A nanobody against an Hpt domain protein

The target was an Hpt domain-containing protein from Thermodesulfobacteriota, with this sequence: MDDTSALPLERPDIILDLDRLKKNCNNKLDIVVELLNHLQQKSGPKWIAAIEQGINSNNSEEVREVCHGMKGASATIFAWRISNLALEFEYLARDSAIQELSSRMPELTKLFNELSEWVKHQPELT

The starting binder was a nanobody, numbered sequentially along its chain: QVQLVESGGGLVQAGGSLRLSCAASGSSIYYHMNGWYRQAPGKQRELVAAILFDGFSVYADSVKGRFTLSRDNAKNTVYLQMNSLKPEDTAVYYCNVISGTDYWGQGTQVTVSS

Predicted starting complex, target first:
């Protein structure tokens, strides 16, 4: 039995654990780039739009469900800062804190922008 | 707590097909799916294919066009359809899920004879 099969994931406060993502992709940088492009160009815009729609319709359970998915998907590729904010937003939505969610949406947009700029400055990914 | 069980491995002739299953219990895998990895003797575990919660899939170049991931959320199961198998596909295949913790199955042996 592999002793890591049940260990909790650490949730570091970093934009992306690129070393771990690369290791899990066997250092195949084209796959790493595919995953990061999908996160930034497809998943991110969809999540932001879905959360905004849930806020505008005062549907905190819908927001919670989107944030739960964002948390997991981002963690799967080690985009930790986005995953950590998703966890915070999930708790806010669980508590029906729609006004606080609305006021904090710029943090999410900023994180996706930060990830995009961070990736552009990684020589091995460009 | 998630438990993962891989199945569907076996011995097959080159050019043949196998379908691997990764059945999860304990919690839903819908939001936290990662993918399939394989490890041949004396080699490092390598990514075969991964699927994101929205269905986006990536594949190692060595299996592109031959292997297909799919997911059945109602059965809490991920499948790897492996076609046109080659001897170099011989390995133990593992599924992996991240769901608050990093879960791995026990593995299923695939052996492709020439």
């Amino acid at each position: 039995m592999d002793d890591t099969s049940a260990l909790p994931l650490e949730r570091p406060d970093i934009i992306l654990d690129l070393d771990r993502l690369k290791k899990n992709c066997n250092n195949k940088l084209d796959i790493v780039v595919e995953l990061l492009n999908h996160l930034q160009q497809k998943s991110g815009p969809k999540w932001i739009a879905a959360i905004e729609q849930g806020i505008n319709s005062n549907n905190s359970e819908e927001v919670r469900e989107v944030c739960h998915g964002m948390k997991g998907a981002s963690a799967t590729i080690f985009a930790w800062r986005i995953s950590n904010l998703a966890l915070e937003f999930e708790y806010l939505a669980r508590d029906s804190a729609i006004q606080e969610l609305s006021s904090r949406m710029p943090e999410l947009t900023k994180l996706f922008n930060e990830l995009s700029e961070w990736v552009k400055h990684q020589p091995e990914l460009t | 707590q998630v438990q993962l069980v891989e199945s569907g491995g076996g011995l097959v002739q080159a050019g043949g097909s196998l379908r691997l299953s990764c059945a999860a219990s304990g919690s839903s895998i819908y939001y936290h799916m990662n993918g399939w990895y394989r490890q041949a003797p004396g080699k490092q575990r390598e990514l075969v294919a991964a699927i994101l919660f929205d269905g986006f899939s990536v594949y190692a170049d060595s299996v592109k066009g031959r292997f297909t991931l799919s997911r059945d959320n109602a059965k809490n199961t991920v499948y790897l359809q492996m076609n046109s198998l080659k001897p170099e596909d011989t390995a133990v295949y593992y599924c992996n899920v991240i769901s608050g913790t990093d879960y791995w199955g026990q593995g299923t042996q695939v052996t492709v004879s020439s």

The site was largely helical. On the target, Ile31, Leu35 and Trp47 offered nonpolar surface near His38, the small residues Gly69, Gly72 and Ala73 left room for a close approach, and a loop carried Asn26 and Lys28. All structures and binding outcomes here were computed, with no affinity measurements behind them.

As a result of changing binder Met33 to Ala and Phe53 to His, predicted affinity rose. In CDR1, methionine had only grazed target Thr76, whereas alanine packed against it, perhaps because the shorter side chain let the loop approach. In CDR2, histidine kept phenylalanine's contacts with target Trp47 and Ala73. The pose also shifted: framework Glu46 formed a salt bridge with target Lys28, while CDR3 Ile98 left target Thr76 and Phe78 for a backbone hydrogen bond to Asn24, and Asp102 lost its salt bridge to target Arg20. Both mutations were kept, though neither could be credited alone.

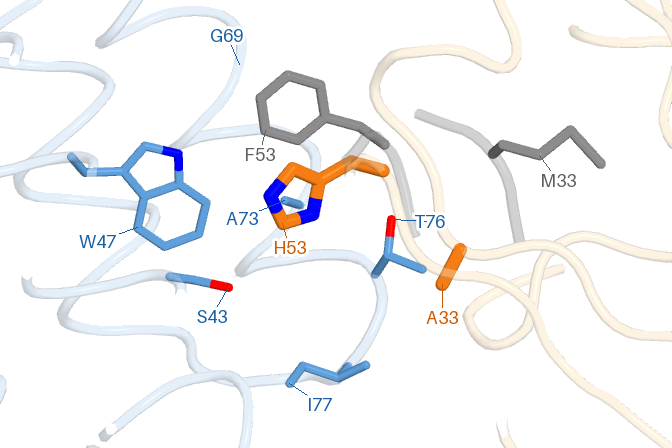
Met33 to Ala and Phe53 to His near target Trp47, Ala73 and Thr76, with old side chains gray, new ones orange and target residues blue. In every panel, a dashed line is a polar contact in that particular model; the text goes by what most predictions agree on, which may be fewer bonds.

The mutant combining Tyr31 to Thr, Asp54 to Gln, Asp102 to Trp and Tyr103 to Phe was predicted to bind far more weakly than the best design so far. It had no reliable pose. Binder Tyr31 had lain against target His68 and Gly69, and Asp54 had hydrogen-bonded to target His38. These were likelier sources of the loss than positions 102 and 103, which had no steady contacts.

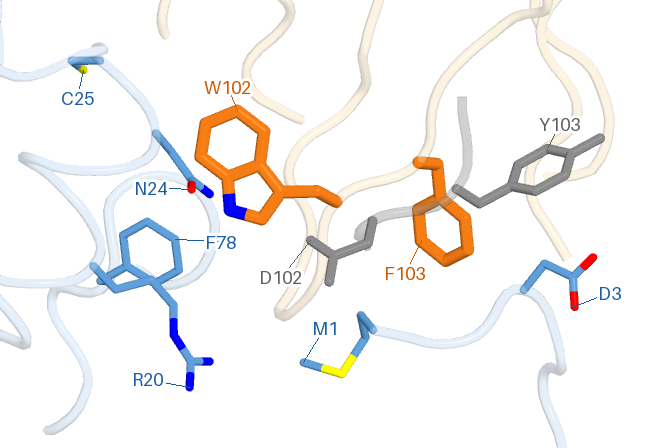
Asp102 to Trp and Tyr103 to Phe, laid onto the earlier pose, with target Arg20, Asn24 and Phe78.

With Phe56 to Ile, Ile98 to Met, Ser99 to Gly and Thr101 to Ser, the modelled hold loosened greatly, and the binder could not be placed with confidence. Its Phe56 ring had rested on target His38, and Ser99 had packed on target Thr76 and Phe78. Glycine, lacking a side chain, may have sacrificed that packing and made CDR3 more mobile.

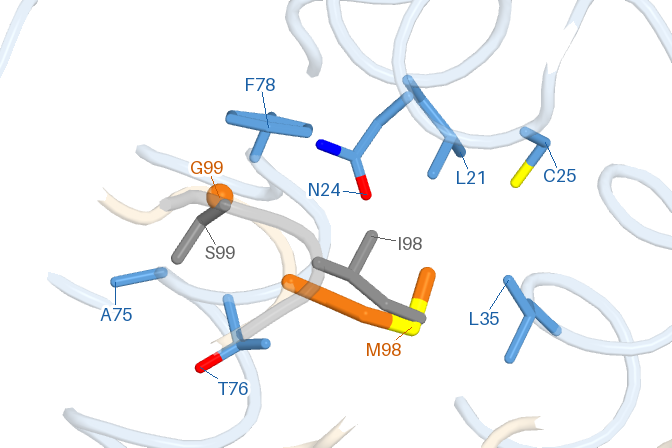
Ile98 to Met and Ser99 to Gly, with target Asn24, Thr76 and Phe78.

Changing Tyr31 to Ile, Phe56 to Leu, Ile98 to Lys and Tyr103 to Phe sharply lowered predicted affinity and left the pose uncertain. Aliphatic side chains probably could not reproduce the flat faces that binder Tyr31 and Phe56 had presented to target His68 and His38. Lysine also brought a charge near target Leu21.

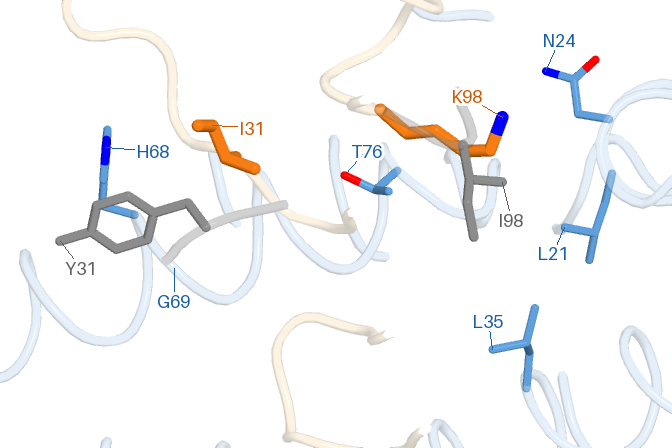
Tyr31 to Ile and Ile98 to Lys, laid onto the earlier pose, with target Leu21, Asn24, His68 and Gly69.

For the mutant carrying Asp54 to Asn, Ile98 to Glu, Ser99 to Gly and Asp102 to Tyr, computed binding was far weaker, with no dependable pose. Binder Ile98 had bonded to target Asn24 through its backbone, which glutamate could also do in principle. Altered CDR3 shape or the missing charge beside target His38 might have been responsible.

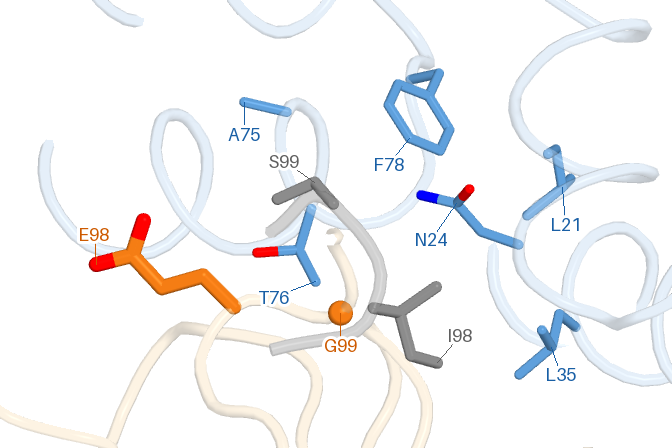
Ile98 to Glu and Ser99 to Gly, laid onto the earlier pose, with target Asn24, Thr76 and Phe78.

With Phe56 to Asn and Tyr103 to Asn, the predicted grip slackened considerably. Binder Asn56 still touched target His38, and position 103 remained uninvolved. However, binder Leu47 lost its backbone bond to target Asn26, Val58 left target Ile31, and Asp61 came close to the like charge of target Glu34. The ring at 56 may have helped to seat the wider interface.

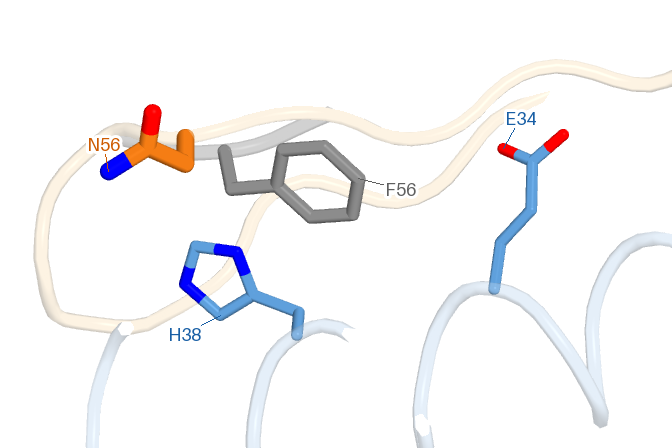
Phe56 to Asn, with target Glu34 and His38.

As a result of Tyr31 to Asn and the reversion of His53 to Phe, predicted affinity fell. Phenylalanine met target Trp47 and Ala73 as histidine had. Binder Asn31, however, only brushed target His68, Gly72 and Ala73, where tyrosine had packed on His68 and Gly69 and made a backbone bond to Ala73. Position 31 was thus the likelier cause.

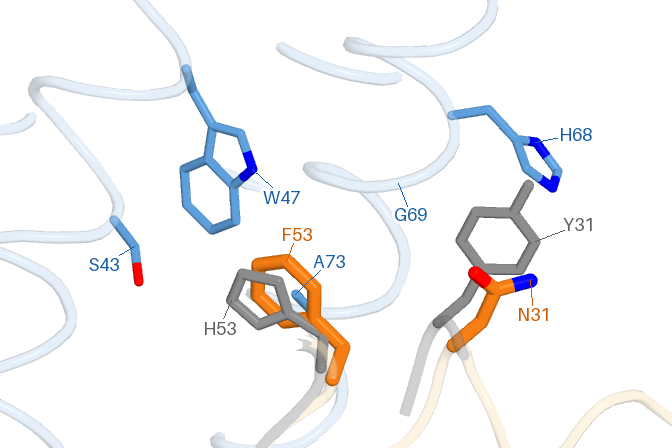
Tyr31 to Asn and His53 to Phe, with target Trp47, His68, Gly69 and Ala73.

The mutant with Asp54 to Leu and Ser99 to Asn had much weaker predicted binding and no credible pose. A leucine side chain could not replace the binder's hydrogen bond to target His38, and asparagine may have been too bulky where serine had nestled against target Thr76 and Phe78.

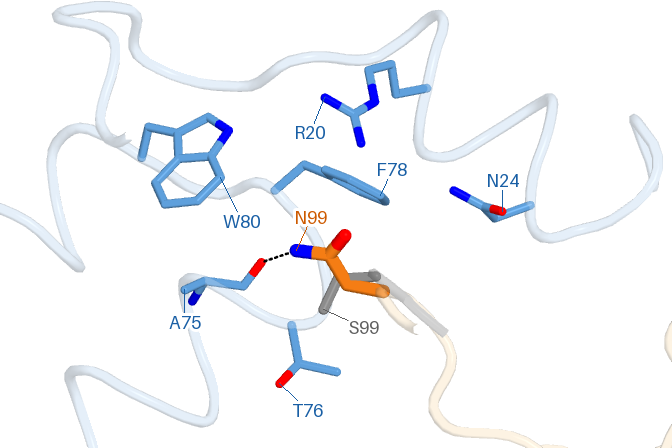
Ser99 to Asn, with target Thr76 and Phe78.

Once Leu52 became Gly and Asp54 became Tyr, the computed hold was far looser. Glycine gave up leucine's packing on target Leu35 and His38, while tyrosine traded the hydrogen bond to His38 for contact with target Ser43, Lys46 and Trp47. These new contacts, and one between binder Phe56 and target Leu35, apparently did not compensate.

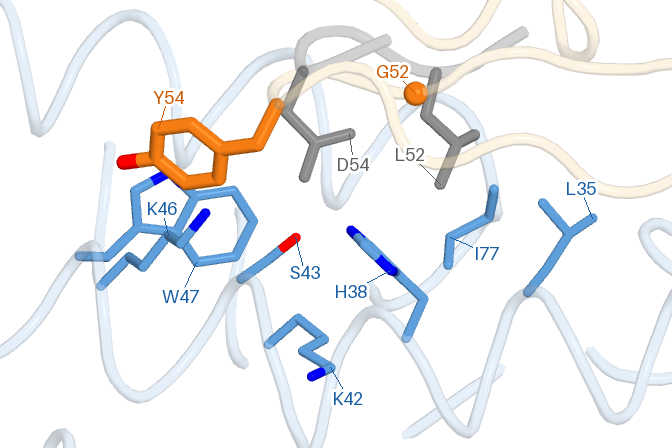
Leu52 to Gly and Asp54 to Tyr, with target Leu35, His38, Ser43, Lys46 and Trp47.

Changing His53 to Tyr and Phe56 to Leu cut predicted affinity steeply. Both new side chains kept their predecessors' partners, target Trp47 and Ala73 for one and His38 for the other, and binder Asp54 gained a hydrogen bond to target Ser43. The contacts did not explain the loss.

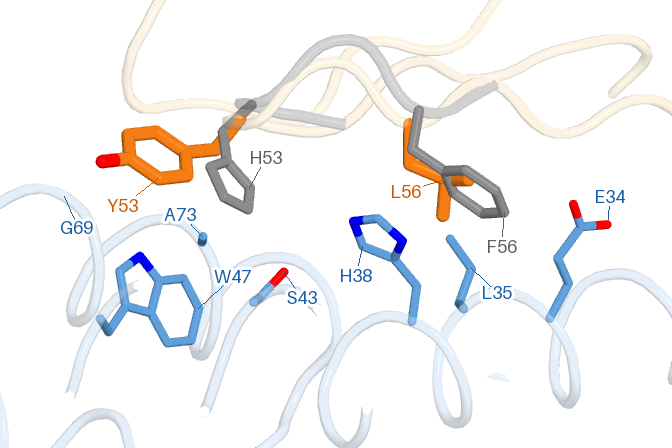
His53 to Tyr and Phe56 to Leu, with target His38, Trp47 and Ala73.

The mutant bearing His32 to Asp and Asp102 to Gly was predicted to bind more strongly than the best design so far. Binder position 32 only skimmed target Thr76 before and after, and 102 had no steady partner. Any benefit was presumably indirect, perhaps through the conformations of CDR1 and CDR3. Both mutations were carried forward.

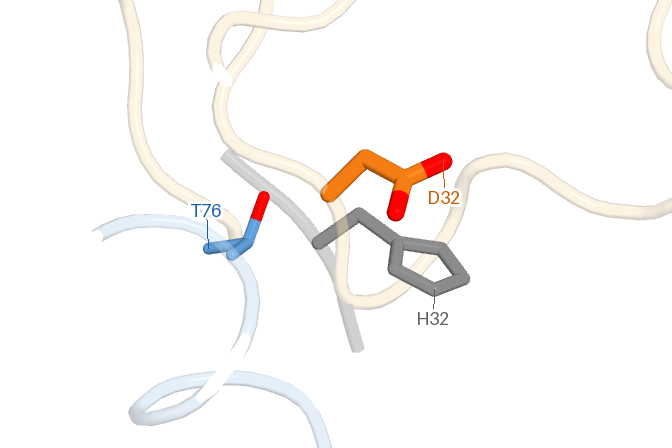
His32 to Asp, with target Thr76.

With Tyr31 to Val and Phe56 to Val, the modelled hold weakened greatly. Binder Val56 still reached target His38, but Val31 lost tyrosine's packing on target His68, Gly69 and Gly72, probably for lack of reach. Backbone bonds from binder Ala33 to target Thr76 and from Leu47 to target Asn26 also disappeared.

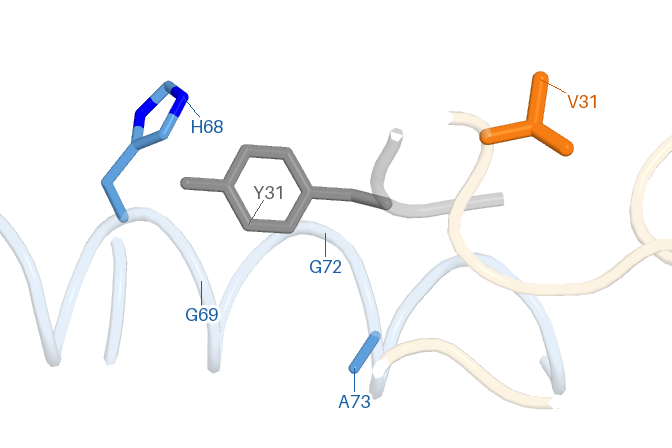
Tyr31 to Val, with target His68, Gly69, Gly72 and Ala73.

Changing Tyr31 to Ser and Phe56 to Lys caused a large drop in predicted affinity. Serine, like valine, made no steady contact with the target helix. Binder Lys56 lay against target His38, but its flexible, charged chain was probably a poor substitute for a ring.

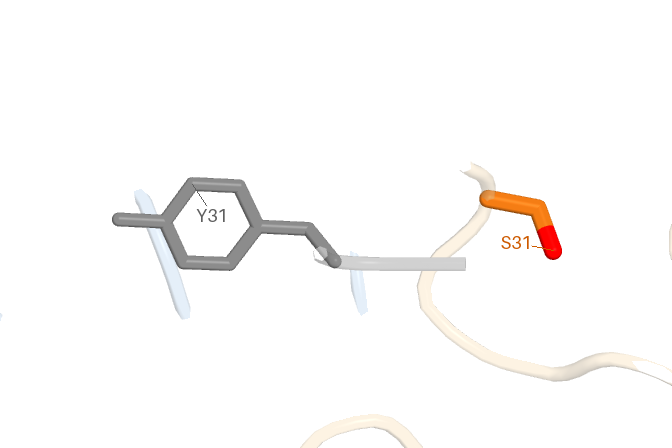
Tyr31 to Ser, with the old binder laid onto the new pose and no target residue near enough to draw.

For the mutant with Asp54 to Asn and Tyr59 to Phe, predicted binding was far weaker. Binder Asn54 kept the hydrogen bond to target His38, and position 59 still scarcely touched target Ile31, so the contacts gave no explanation. Aspartate's charge may have mattered, since a carboxylate can bond more strongly than an amide to histidine.

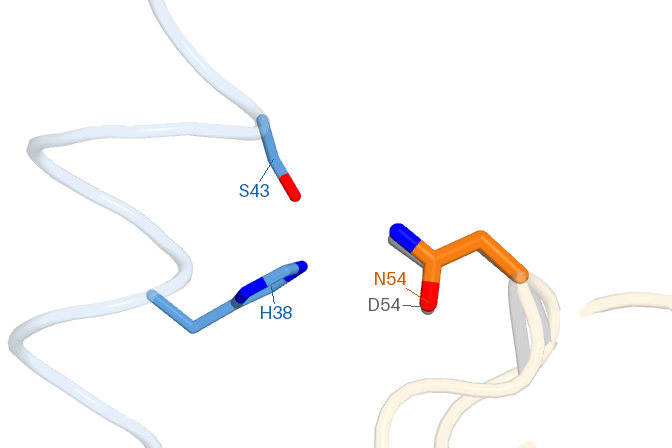
Asp54 to Asn, with target His38 and Ser43.

With Leu52 to Pro and Ile98 to Thr, the predicted grip loosened drastically and no trustworthy pose emerged. Proline removed the leucine that had covered target Leu35 and His38, and may have distorted CDR2. Threonine put a smaller, more polar side chain where the binder's backbone had bonded to target Asn24.

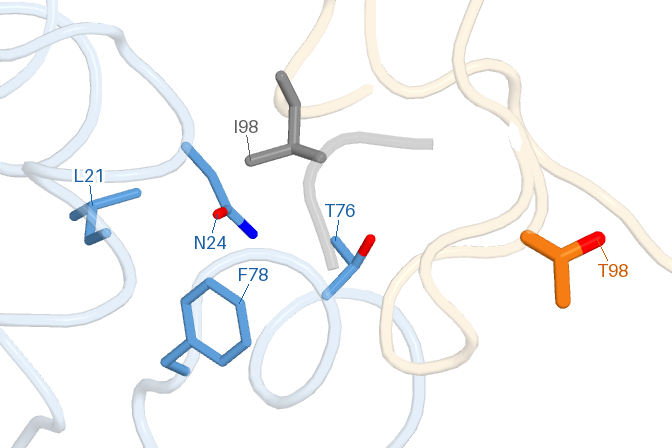
Ile98 to Thr, laid onto the earlier pose, with target Leu21, Asn24, Thr76 and Phe78.

As a result of Tyr30 to Lys, Ser57 to Ala, Gly100 to Leu and Thr101 to Gly, predicted affinity increased. None of the new residues made a firm contact: position 100 actually lost a backbone bond to target Asn24, which Gly101 only grazed. Elsewhere, binder Tyr37 gained packing on target Asn26, His53 on target Trp47, and Asp54 on target His38. This suggested better overall seating, and all four mutations were kept.

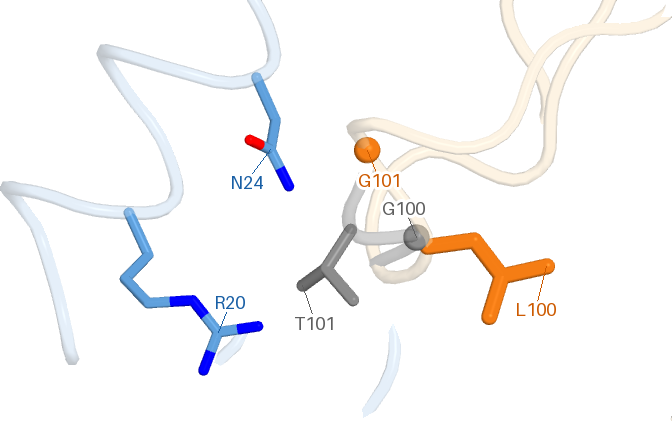
Gly100 to Leu and Thr101 to Gly, with target Arg20 and Asn24.

The mutant combining Tyr31 to Ile, Ala33 to Tyr, Leu52 to Phe and Val58 to Ile had far weaker computed binding and no convincing pose. Besides losing the Tyr31 ring, it enlarged residues already in contact: Ala33 with target Thr76, Leu52 with target Leu35 and His38, and Val58 with target Ile31, Glu34 and Leu35. Crowding was a plausible cause.

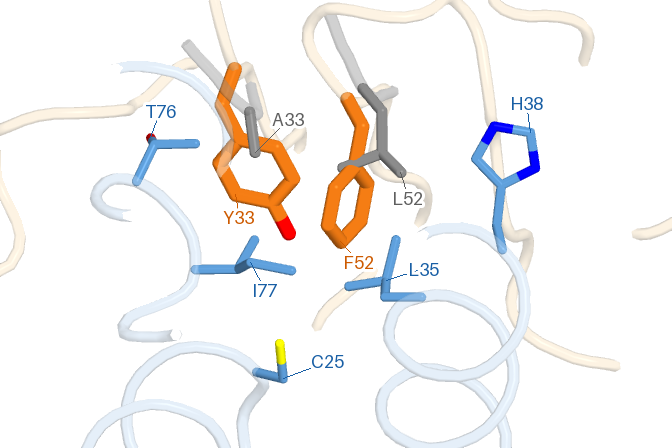
Ala33 to Tyr and Leu52 to Phe, laid onto the earlier pose, with target Leu35, His38 and Thr76.

The best design overall therefore carried Lys30, Asp32, Ala33, His53, Ala57, Leu100, Gly101 and Gly102. It was predicted to bind far better than the starting nanobody, with a confidently modelled interface. Its sequence was: QVQLVESGGGLVQAGGSLRLSCAASGSSIKYDANGWYRQAPGKQRELVAAILHDGFAVYADSVKGRFTLSRDNAKNTVYLQMNSLKPEDTAVYYCNVISLGGYWGQGTQVTVSS

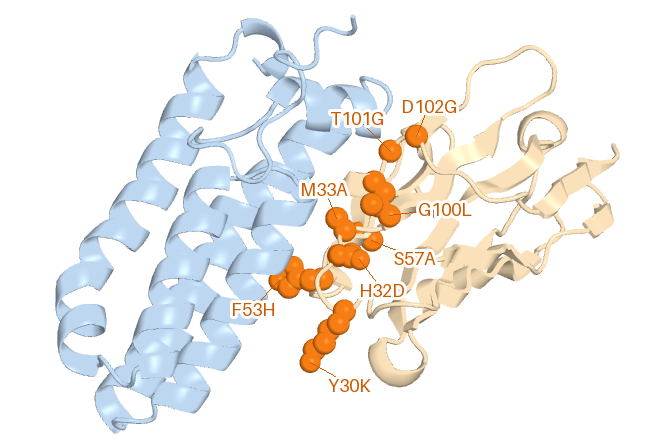
The final complex, with the target pale blue, the binder pale orange and side chains that differ from the start as orange spheres.

The predictions favored a binder with tyrosine at 31 against target His68, Gly69 and Gly72, and a small residue at 33 beside target Thr76. In CDR2 they favored leucine at 52, aspartate at 54 and phenylalanine at 56 around target His38, histidine at 53 against target Trp47, and valine at 58 against target Ile31 and Leu35. In CDR3, Ile98 bonded through its backbone to target Asn24 and the small Ser99 fitted against target Thr76 and Phe78, while framework Tyr37, Arg45, Glu46 and Leu47 held the target's Asn24 to Lys28 stretch.

Because mutations always came in groups, these preferences remained inferences. The predictions argued against losing the rings at 31 and 56, removing the charge at 54, replacing 52, 98 or 99, or crowding snug contacts. Gains came mostly from mutants that altered the margins of the interface and left its central side chains in place.